Side-chain changes in a nanobody against an abortive phage infection protein

The site considered here, on a bacterial abortive phage infection protein, mixes nonpolar side chains with charged and polar ones across helices, strands and loops. A binder must cover the oily surfaces without stranding a charge or crowding its own backbone. All structures and binding changes described are computational predictions, not observations.

Target sequence: MNKELIEFASEHNGVITSRDVTHIGIPRVYLTRMVESGELNRVQSGVYVLPGTVLDEFAEIHFRCPKGVYSHGTALYLHDLSDRTPLKYTVTLPSSYNATHLLSVENLEIKKSIPVIYAAGITTIASPNGFIVPVYNIEKSICDVVRNKDKMDYQVVTDALKSFSKRPDKNLTRLMEYAKMLRIESAIRTYFEVLL

Starting nanobody: QVQLQESGGGLVQAGGSLRLSCAASGSIYEVWMMGWYRQAPGKQRELVAAIFEDGIPAYANSVKGRFTISRDNAANTVYLQMNSLKPEDTAVYYCNVIVEPRPGYLAEYWGQGTQVTVSS

Backbone model:
Amino acid sequence: MNKELIEFASEHNGVITSRDVTHIGIPRVYLTRMVESGELNRVQSGVYVLPGTVLDEFAEIHFRCPKGVYSHGTALYLHDLSDRTPLKYTVTLPSSYNATHLLSVENLEIKKSIPVIYAAGITTIASPNGFIVPVYNIEKSICDVVRNKDKMDYQVVTDALKSFSKRPDKNLTRLMEYAKMLRIESAIRTYFEVLL
Amino acid sequence: QVQLQESGGGLVQAGGSLRLSCAASGSIYEVWMMGWYRQAPGKQRELVAAIFEDGIPAYANSVKGRFTISRDNAANTVYLQMNSLKPEDTAVYYCNVIVEPRPGYLAEYWGQGTQVTVSS
Repeated sequence: MNKELIEFASEHNGVITSRDVTHIGIPRVYLTRMVESGELNRVQSGVYVLPGTVLDEFAEIHFRCPKGVYSHGTALYLHDLSDRTPLKYTVTLPSSYNATHLLSVENLEIKKSIPVIYAAGITTIASPNGFIVPVYNIEKSICDVVRNKDKMDYQVVTDALKSFSKRPDKNLTRLMEYAKMLRIESAIRTYFEVLL
Repeated sequence: QVQLQESGGGLVQAGGSLRLSCAASGSIYEVWMMGWYRQAPGKQRELVAAIFEDGIPAYANSVKGRFTISRDNAANTVYLQMNSLKPEDTAVYYCNVIVEPRPGYLAEYWGQGTQVTVSS
């Protein structure tokens, strides 16, 4: 049992959760015993790591809020469209989601979207320490920050648009799809006509 | 690692109905979200409908009241019942799924698309 759990954690960036052991059919008491023996460290409720494994803040927030999709300035940072480390980590949740349990999480900013907007453009990315977390793709992230520009640092928005315009992997059709959904088509078009 | 099997497209007269299905198979702990996008000729791909793991649906305004999304969790299959079809609904419909192959880990998959043609 301990060897199986160590192998599982090694295959998952040094992380194993209470949900993981339940899913694979191993009693959770083994996690407690392995913490007592020093084979695992408990880093938050239900989350355990191999010795030497360090969660970054992106992974810590993701394990607390699995349905939260990194958005806005945080998504820009994860995509290398911004150099600025976020002061607050921004996630988007469906408007129907009860986020009351997250109000105590410091440095977390929660955005709400209607379900169809929340669903569009979800993908995954590696955090700085290599943990896979949910994020909006670059096109959706650009649309998010253009829509929210009045509440964001203008230089962050402008720099992200310039960086995006130089990306060989950008998809302008997808960008305009999201811009239509968010009702910002003319704002997006104006920015690219001025900056390109 | 996850495979999508789409079916149910075709040609139908205006006012008619079609039912699309998309079955996800492979290493799946939980299906986080399933849905359809569509792309009409000369237009951009748009989200049509999505359904979350708890069964809560989301619909584009253009299809509310006419389309119904549902899922069979045991079969990891999503259905789109399309009623009162209009020529404007003519498009290639793409299944899109976001799954947890393992708890807390996400992966996204797209189907190859199925043609829906609505004749007037």

Numbering runs sequentially along each chain rather than by an antibody scheme. The starting design is the first running best.

Step 1. The first changes are P103G/Y105L, and the prediction is enhanced binding. In CDR3, P103 lies against target R19 and H23, whereas glycine only grazes target H12. Position 105 stays marginal, its light contacts moving to target I132, while binder Y29 gains a hydrogen bond to target D20. Removing proline may let the loop settle differently, although neither change is isolated. Both are carried forward.

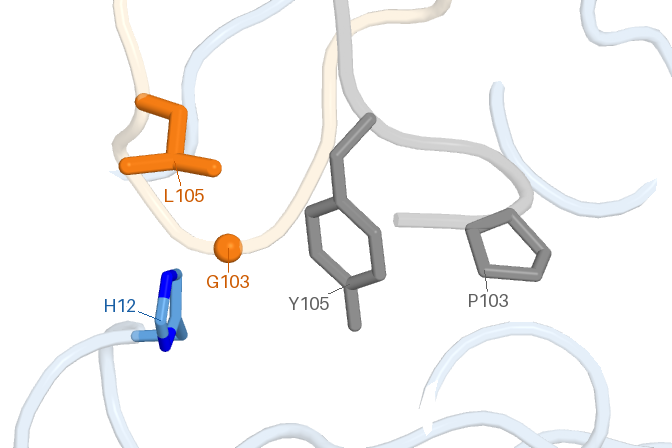
P103G/Y105L near target H12, with the old binder laid onto the new pose; old side chains are gray, new ones orange and target residues blue. Dashes in these pictures mark polar contacts in a single prediction; some don't hold up in repeat predictions, and the text doesn't count them.

Step 2. With A58L/A107Q present, the binder's hold is expected to loosen greatly. A58 in CDR2 rests on target P115 and V116, and A107 in CDR3 brushes target T124. The variant cannot be placed reliably, so crowding by the larger side chains is only an inference. The running best stands.

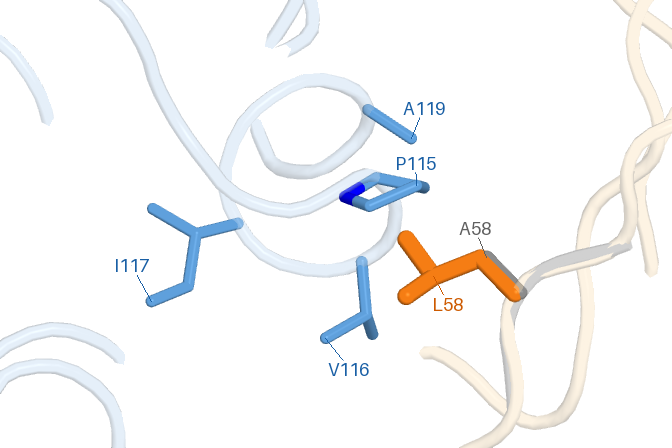
A58L laid onto the earlier pose, beside target P115, V116, I117 and A119.

Step 3. Per the model, W32Y/P57W probably leaves recognition intact. W32 in CDR1 covers target P66 and K67, while the smaller tyrosine just reaches K67. Position 57 in CDR2 makes no steady contact in either form. Closer packing of binder L105 on target I132 may offset the loss. Neither change is kept.

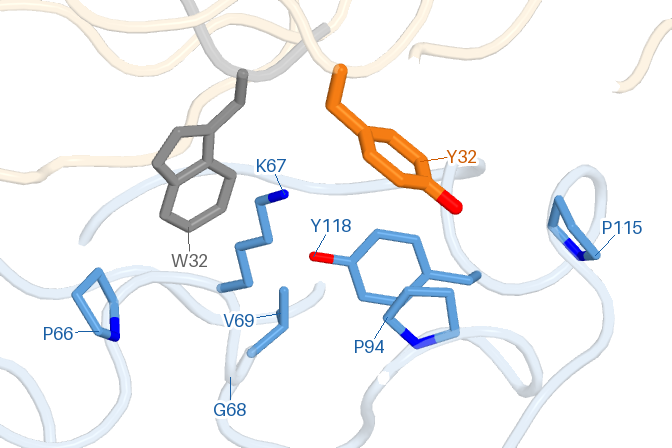
W32Y among target P66, K67, V69 and neighbouring residues.

Step 4. Once F52K/E100H/G103Q/L106Y is made, the predicted interaction is severely undermined. In the running best, F52 in CDR2 lies on target P115, Y118 and A119, and E100 in CDR3 pairs with target R19; G103 and L106 make only light contact. No dependable pose emerges. Putting a charge on a nonpolar patch and removing a salt bridge are both plausible costs, and the set is discarded.

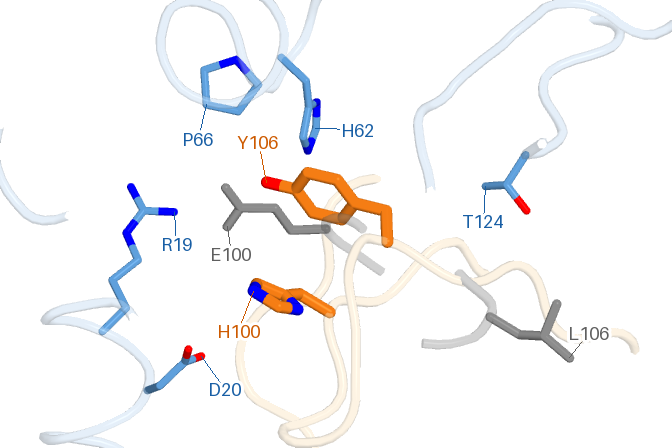
L106Y and E100H laid onto the earlier pose, with target R19, D20, H62, P66 and T124.

Step 5. The next set is Y29N/R102L/G103Y, for which the prediction is reduced binding. Y29 in CDR1 lies along target R19 and H23 and hydrogen-bonds to D20. R102 in CDR3 contacts target F8, forms a salt bridge with D20 and hydrogen-bonds to the V15 backbone. Leucine cannot supply those polar bonds, and tyrosine adds bulk at 103, but the pose is too uncertain to assign blame. The set is dropped.

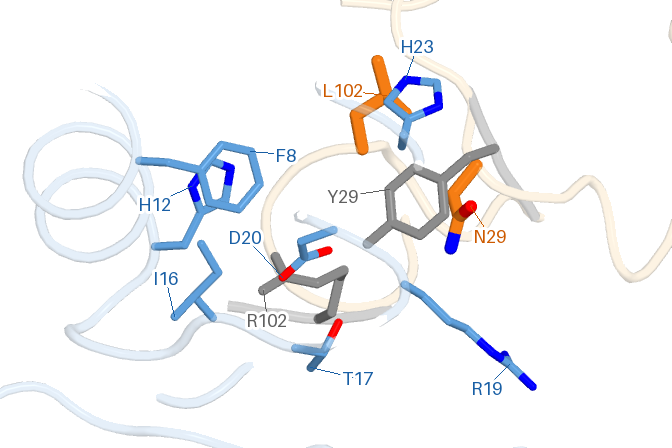
R102L and Y29N laid onto the earlier pose, near target F8, R19, D20 and H23.

Step 6. Provided E53R/L106Y/E108R is present, the modelled hold loosens sharply. E53 in CDR2 forms a salt bridge with target K67, so arginine would replace attraction with likely repulsion. In CDR3, L106 skims target T124, and E108 skims I122 and T123. Lacking a reliable pose, the charge reversal at 53 remains a suspect only. The running best is unchanged.

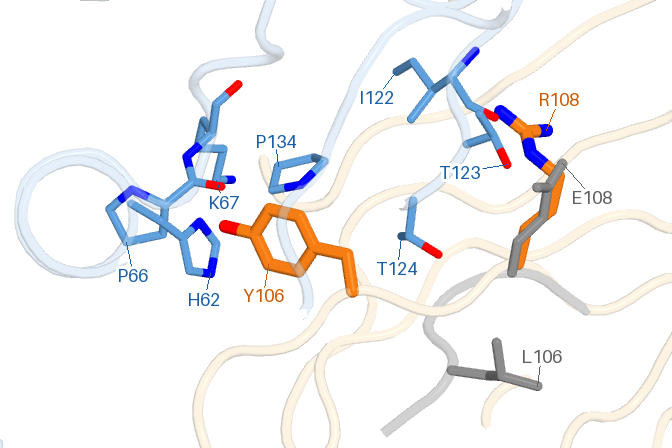
L106Y and E108R laid onto the earlier pose, near target H62, I122, T123 and T124.

Step 7. According to the model, I28L/F52L/I56W probably impairs recognition. Binder I28 lightly meets target H23, and binder I56 lies at the edge of target S96 and P115. Leucine at 52 preserves nonpolar character but gives up the flat ring against target Y118, and tryptophan may be too large at 56. No pose is firm enough to test either idea, and nothing is retained.

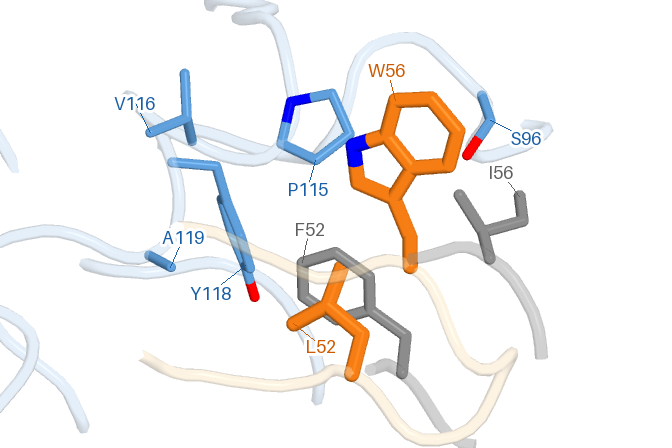
F52L and I56W beside target S96, P115, V116, Y118 and A119.

Step 8. After M33D/I98F/L105E, the computed interaction is much weaker. M33 in CDR1 contacts target A119, while in CDR3 I98 rests on target I122 and L105 brushes I132. The variant has no trustworthy placement. Carboxylates facing these nonpolar groups would probably shed water without compensation, and phenylalanine may fit poorly. The set is rejected.

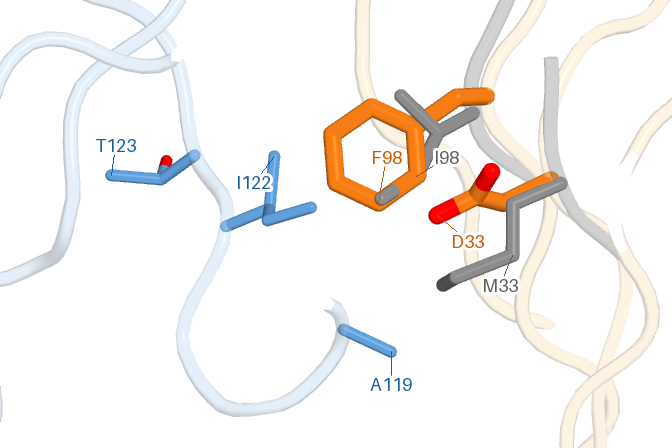
I98F and M33D laid onto the earlier pose, with target A119, I122 and T123.

Step 9. For P101Q/E108L, both in CDR3, the prediction is essentially no effect on binding. Glutamine gives up the contact of P101 with target P134, while L108 settles against target I122. Binder W32 trades target P66 for Y118, binder L105 closes on target I132, and binder R102 loses its salt bridge to target D20. Gains and losses appear to cancel, and the running best remains.

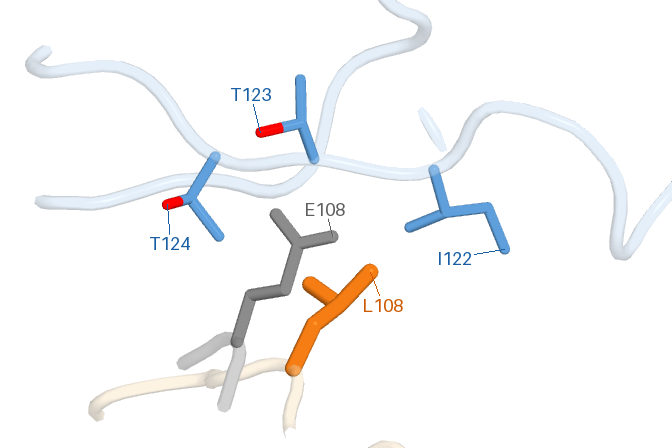
E108L beside target I122, T123 and T124.

Step 10. With I28N/F52M/G104Q in place, the hold is predicted to loosen. Binder I28 touches target H23 only lightly and G104 has no steady partner, leaving F52, on target P115, Y118 and A119, as the main contact altered. Flexible methionine may replace a rigid ring poorly, though the pose is unresolved. These changes are set aside.

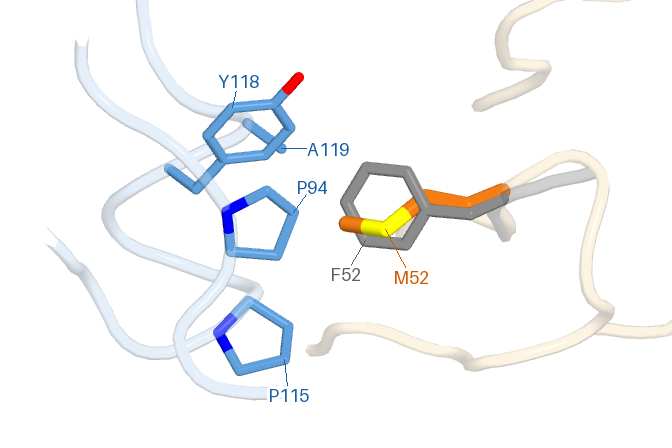
F52M with target P94, P115, Y118 and A119.

Step 11. Per the model, E30D/W32F/R102Y/G104A probably enhances recognition. The pose shifts, and binder F32 lies against target K67, V69, I122 and P134. Binder Y102 keeps contact with target F8 and exchanges the arginine's bonds for packing and a hydrogen bond at H23. Binder D30 loses the glutamate's salt bridge to target R19, and A104 grazes target H12. Elsewhere, binder F52 leaves target P115, but framework Y37 bonds to the target G121 backbone, and binder L47 and L106 gain target A119 and T124 respectively. Broader nonpolar contact may explain the gain, which belongs to the whole set. All four changes are carried forward.

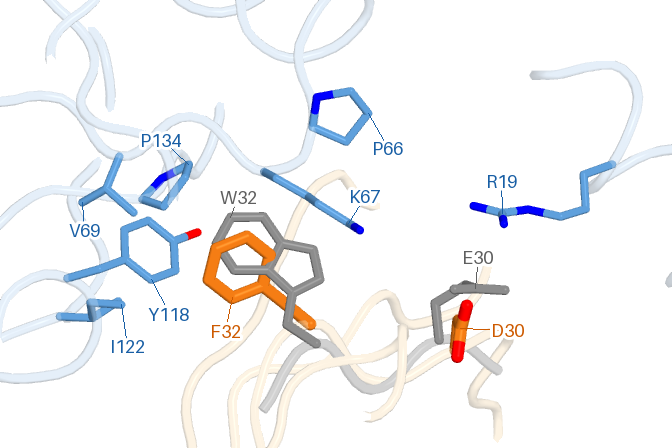
W32F and E30D with target R19, K67, V69, I122, P134 and nearby residues.

Step 12. Once E53D/E108N is made, the modelled interaction is greatly undermined. Binder D53 still pairs with target K67, but N108 trades the glutamate's hydrogen bond and packing at target T123 for a bond to the I122 backbone. Contacts of binder F32, Y37 and L106 with target P134, G121 and T124, respectively, also disappear. The shorter side chains may pull the binder out of register. Neither is adopted.

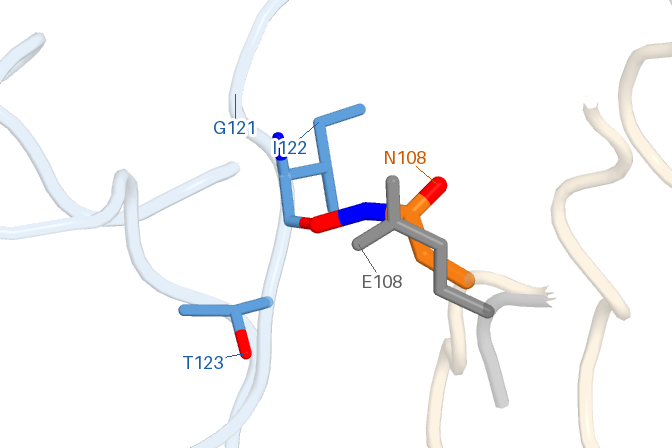
E108N with target G121, I122 and T123, the old binder laid onto the new pose.

Step 13. This step makes Y29S/I56L/P57I, and the prediction is greatly enhanced binding. Binder I56 merely skims target S96, whereas L56 nests against P94, P115 and Y118, a nonpolar surface suited to leucine. Position 57 remains peripheral. Binder S29 surrenders the tyrosine's packing and its hydrogen bond to target D20, and binder F32 leaves target K67, but Y102 now reaches target I24. The new packing plausibly outweighs the losses, though no change is tested alone. All three are carried forward.

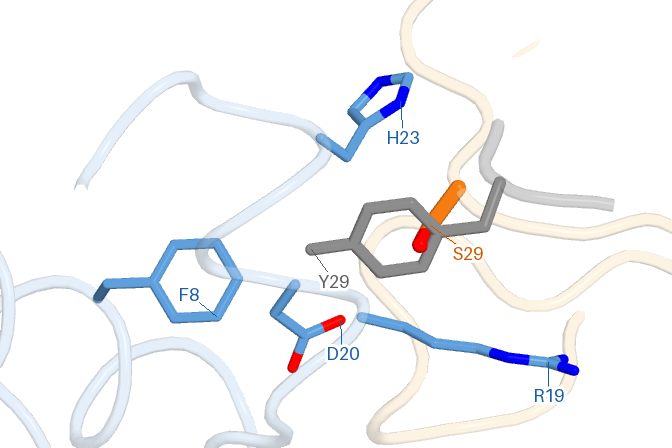
Y29S near target F8, R19, D20 and H23.

Step 14. Provided Y102P/A104G/L105G is present, the hold is expected to loosen markedly. Binder Y102 spans target F8, H12, D20, H23 and I24, of which proline retains only F8 and H12. Glycine at 105 largely vacates the leucine's place on target N13, F131 and I132, while 104 stays marginal. Binder F32, Y37 and I98 also lose contacts. New contacts from binder D30 and P101 to target R19 apparently cannot repay the lost surface, and the running best stands.

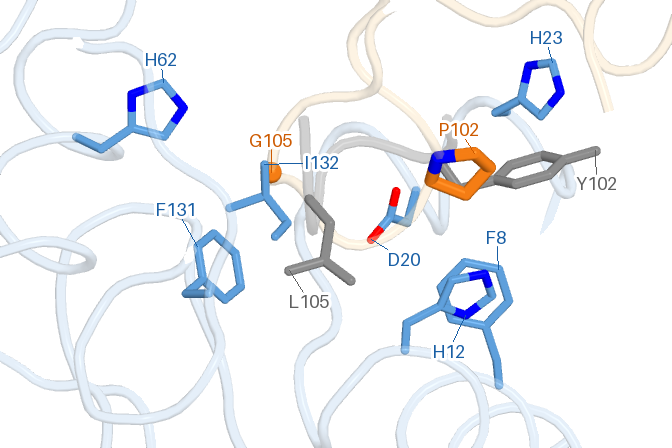
Y102P and L105G with target F8, H12, D20, H23, H62, F131 and I132.

Step 15. By the model's account, D30N/D54S/A58E/L105F probably impairs recognition severely. In the running best, binder D30 has formed a salt bridge with target R19 and D54 lies against target K67, so the set removes negative charge beside both cations. It also puts a carboxylate by target P115 and a larger ring by F131 and I132. No credible pose separates these possible costs, and the set is dropped.

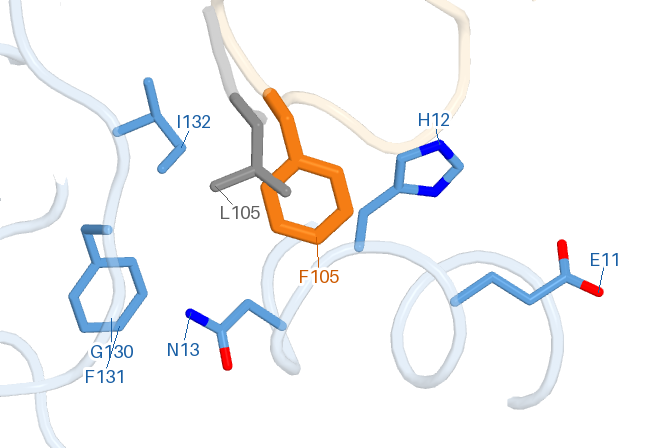
L105F laid onto the earlier pose, near target N13, F131 and I132.

The best design overall is that of step 13, combining Y29S/E30D/W32F/I56L/P57I/R102Y/P103G/G104A/Y105L. Its interface is modelled with confidence, and its predicted binding is far better than that of the start.

Final nanobody: QVQLQESGGGLVQAGGSLRLSCAASGSISDVFMMGWYRQAPGKQRELVAAIFEDGLIAYANSVKGRFTISRDNAANTVYLQMNSLKPEDTAVYYCNVIVEPYGALLAEYWGQGTQVTVSS

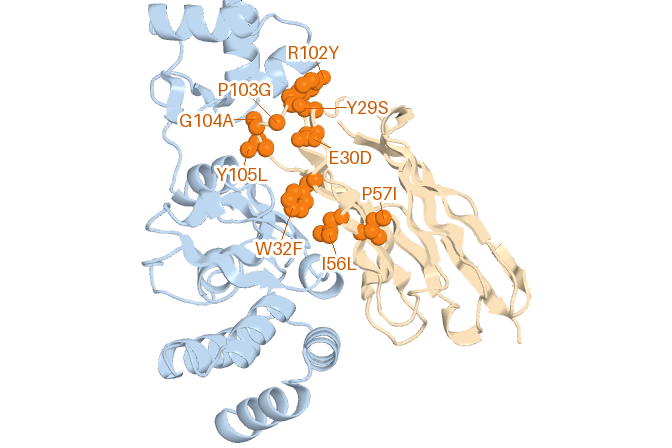
The final complex, with the target pale blue, the binder pale orange and side chains that differ from the start as orange spheres.

For this target, the predictions favor well-fitted nonpolar side chains bordered by complementary charges. Binder F52 and L56 cover the surface around target Y118, F32 and I98 meet target I122, and L105 and L106 flank target I132. Tyrosine at binder 102 fills the region between target F8 and H23. Acidic residues at binder 30 and 53 answer target R19 and K67, while binder E100, E108 and Y37 hydrogen-bond to target H62, T123 and the G121 backbone. Small residues are favored at binder 58, 103 and 104. Because changes came in groups, the warnings are provisional: avoid replacing F52, enlarging A58 or L106, stripping the side chains at 102 and 105, putting charge against nonpolar patches, or facing target K67 with another cation.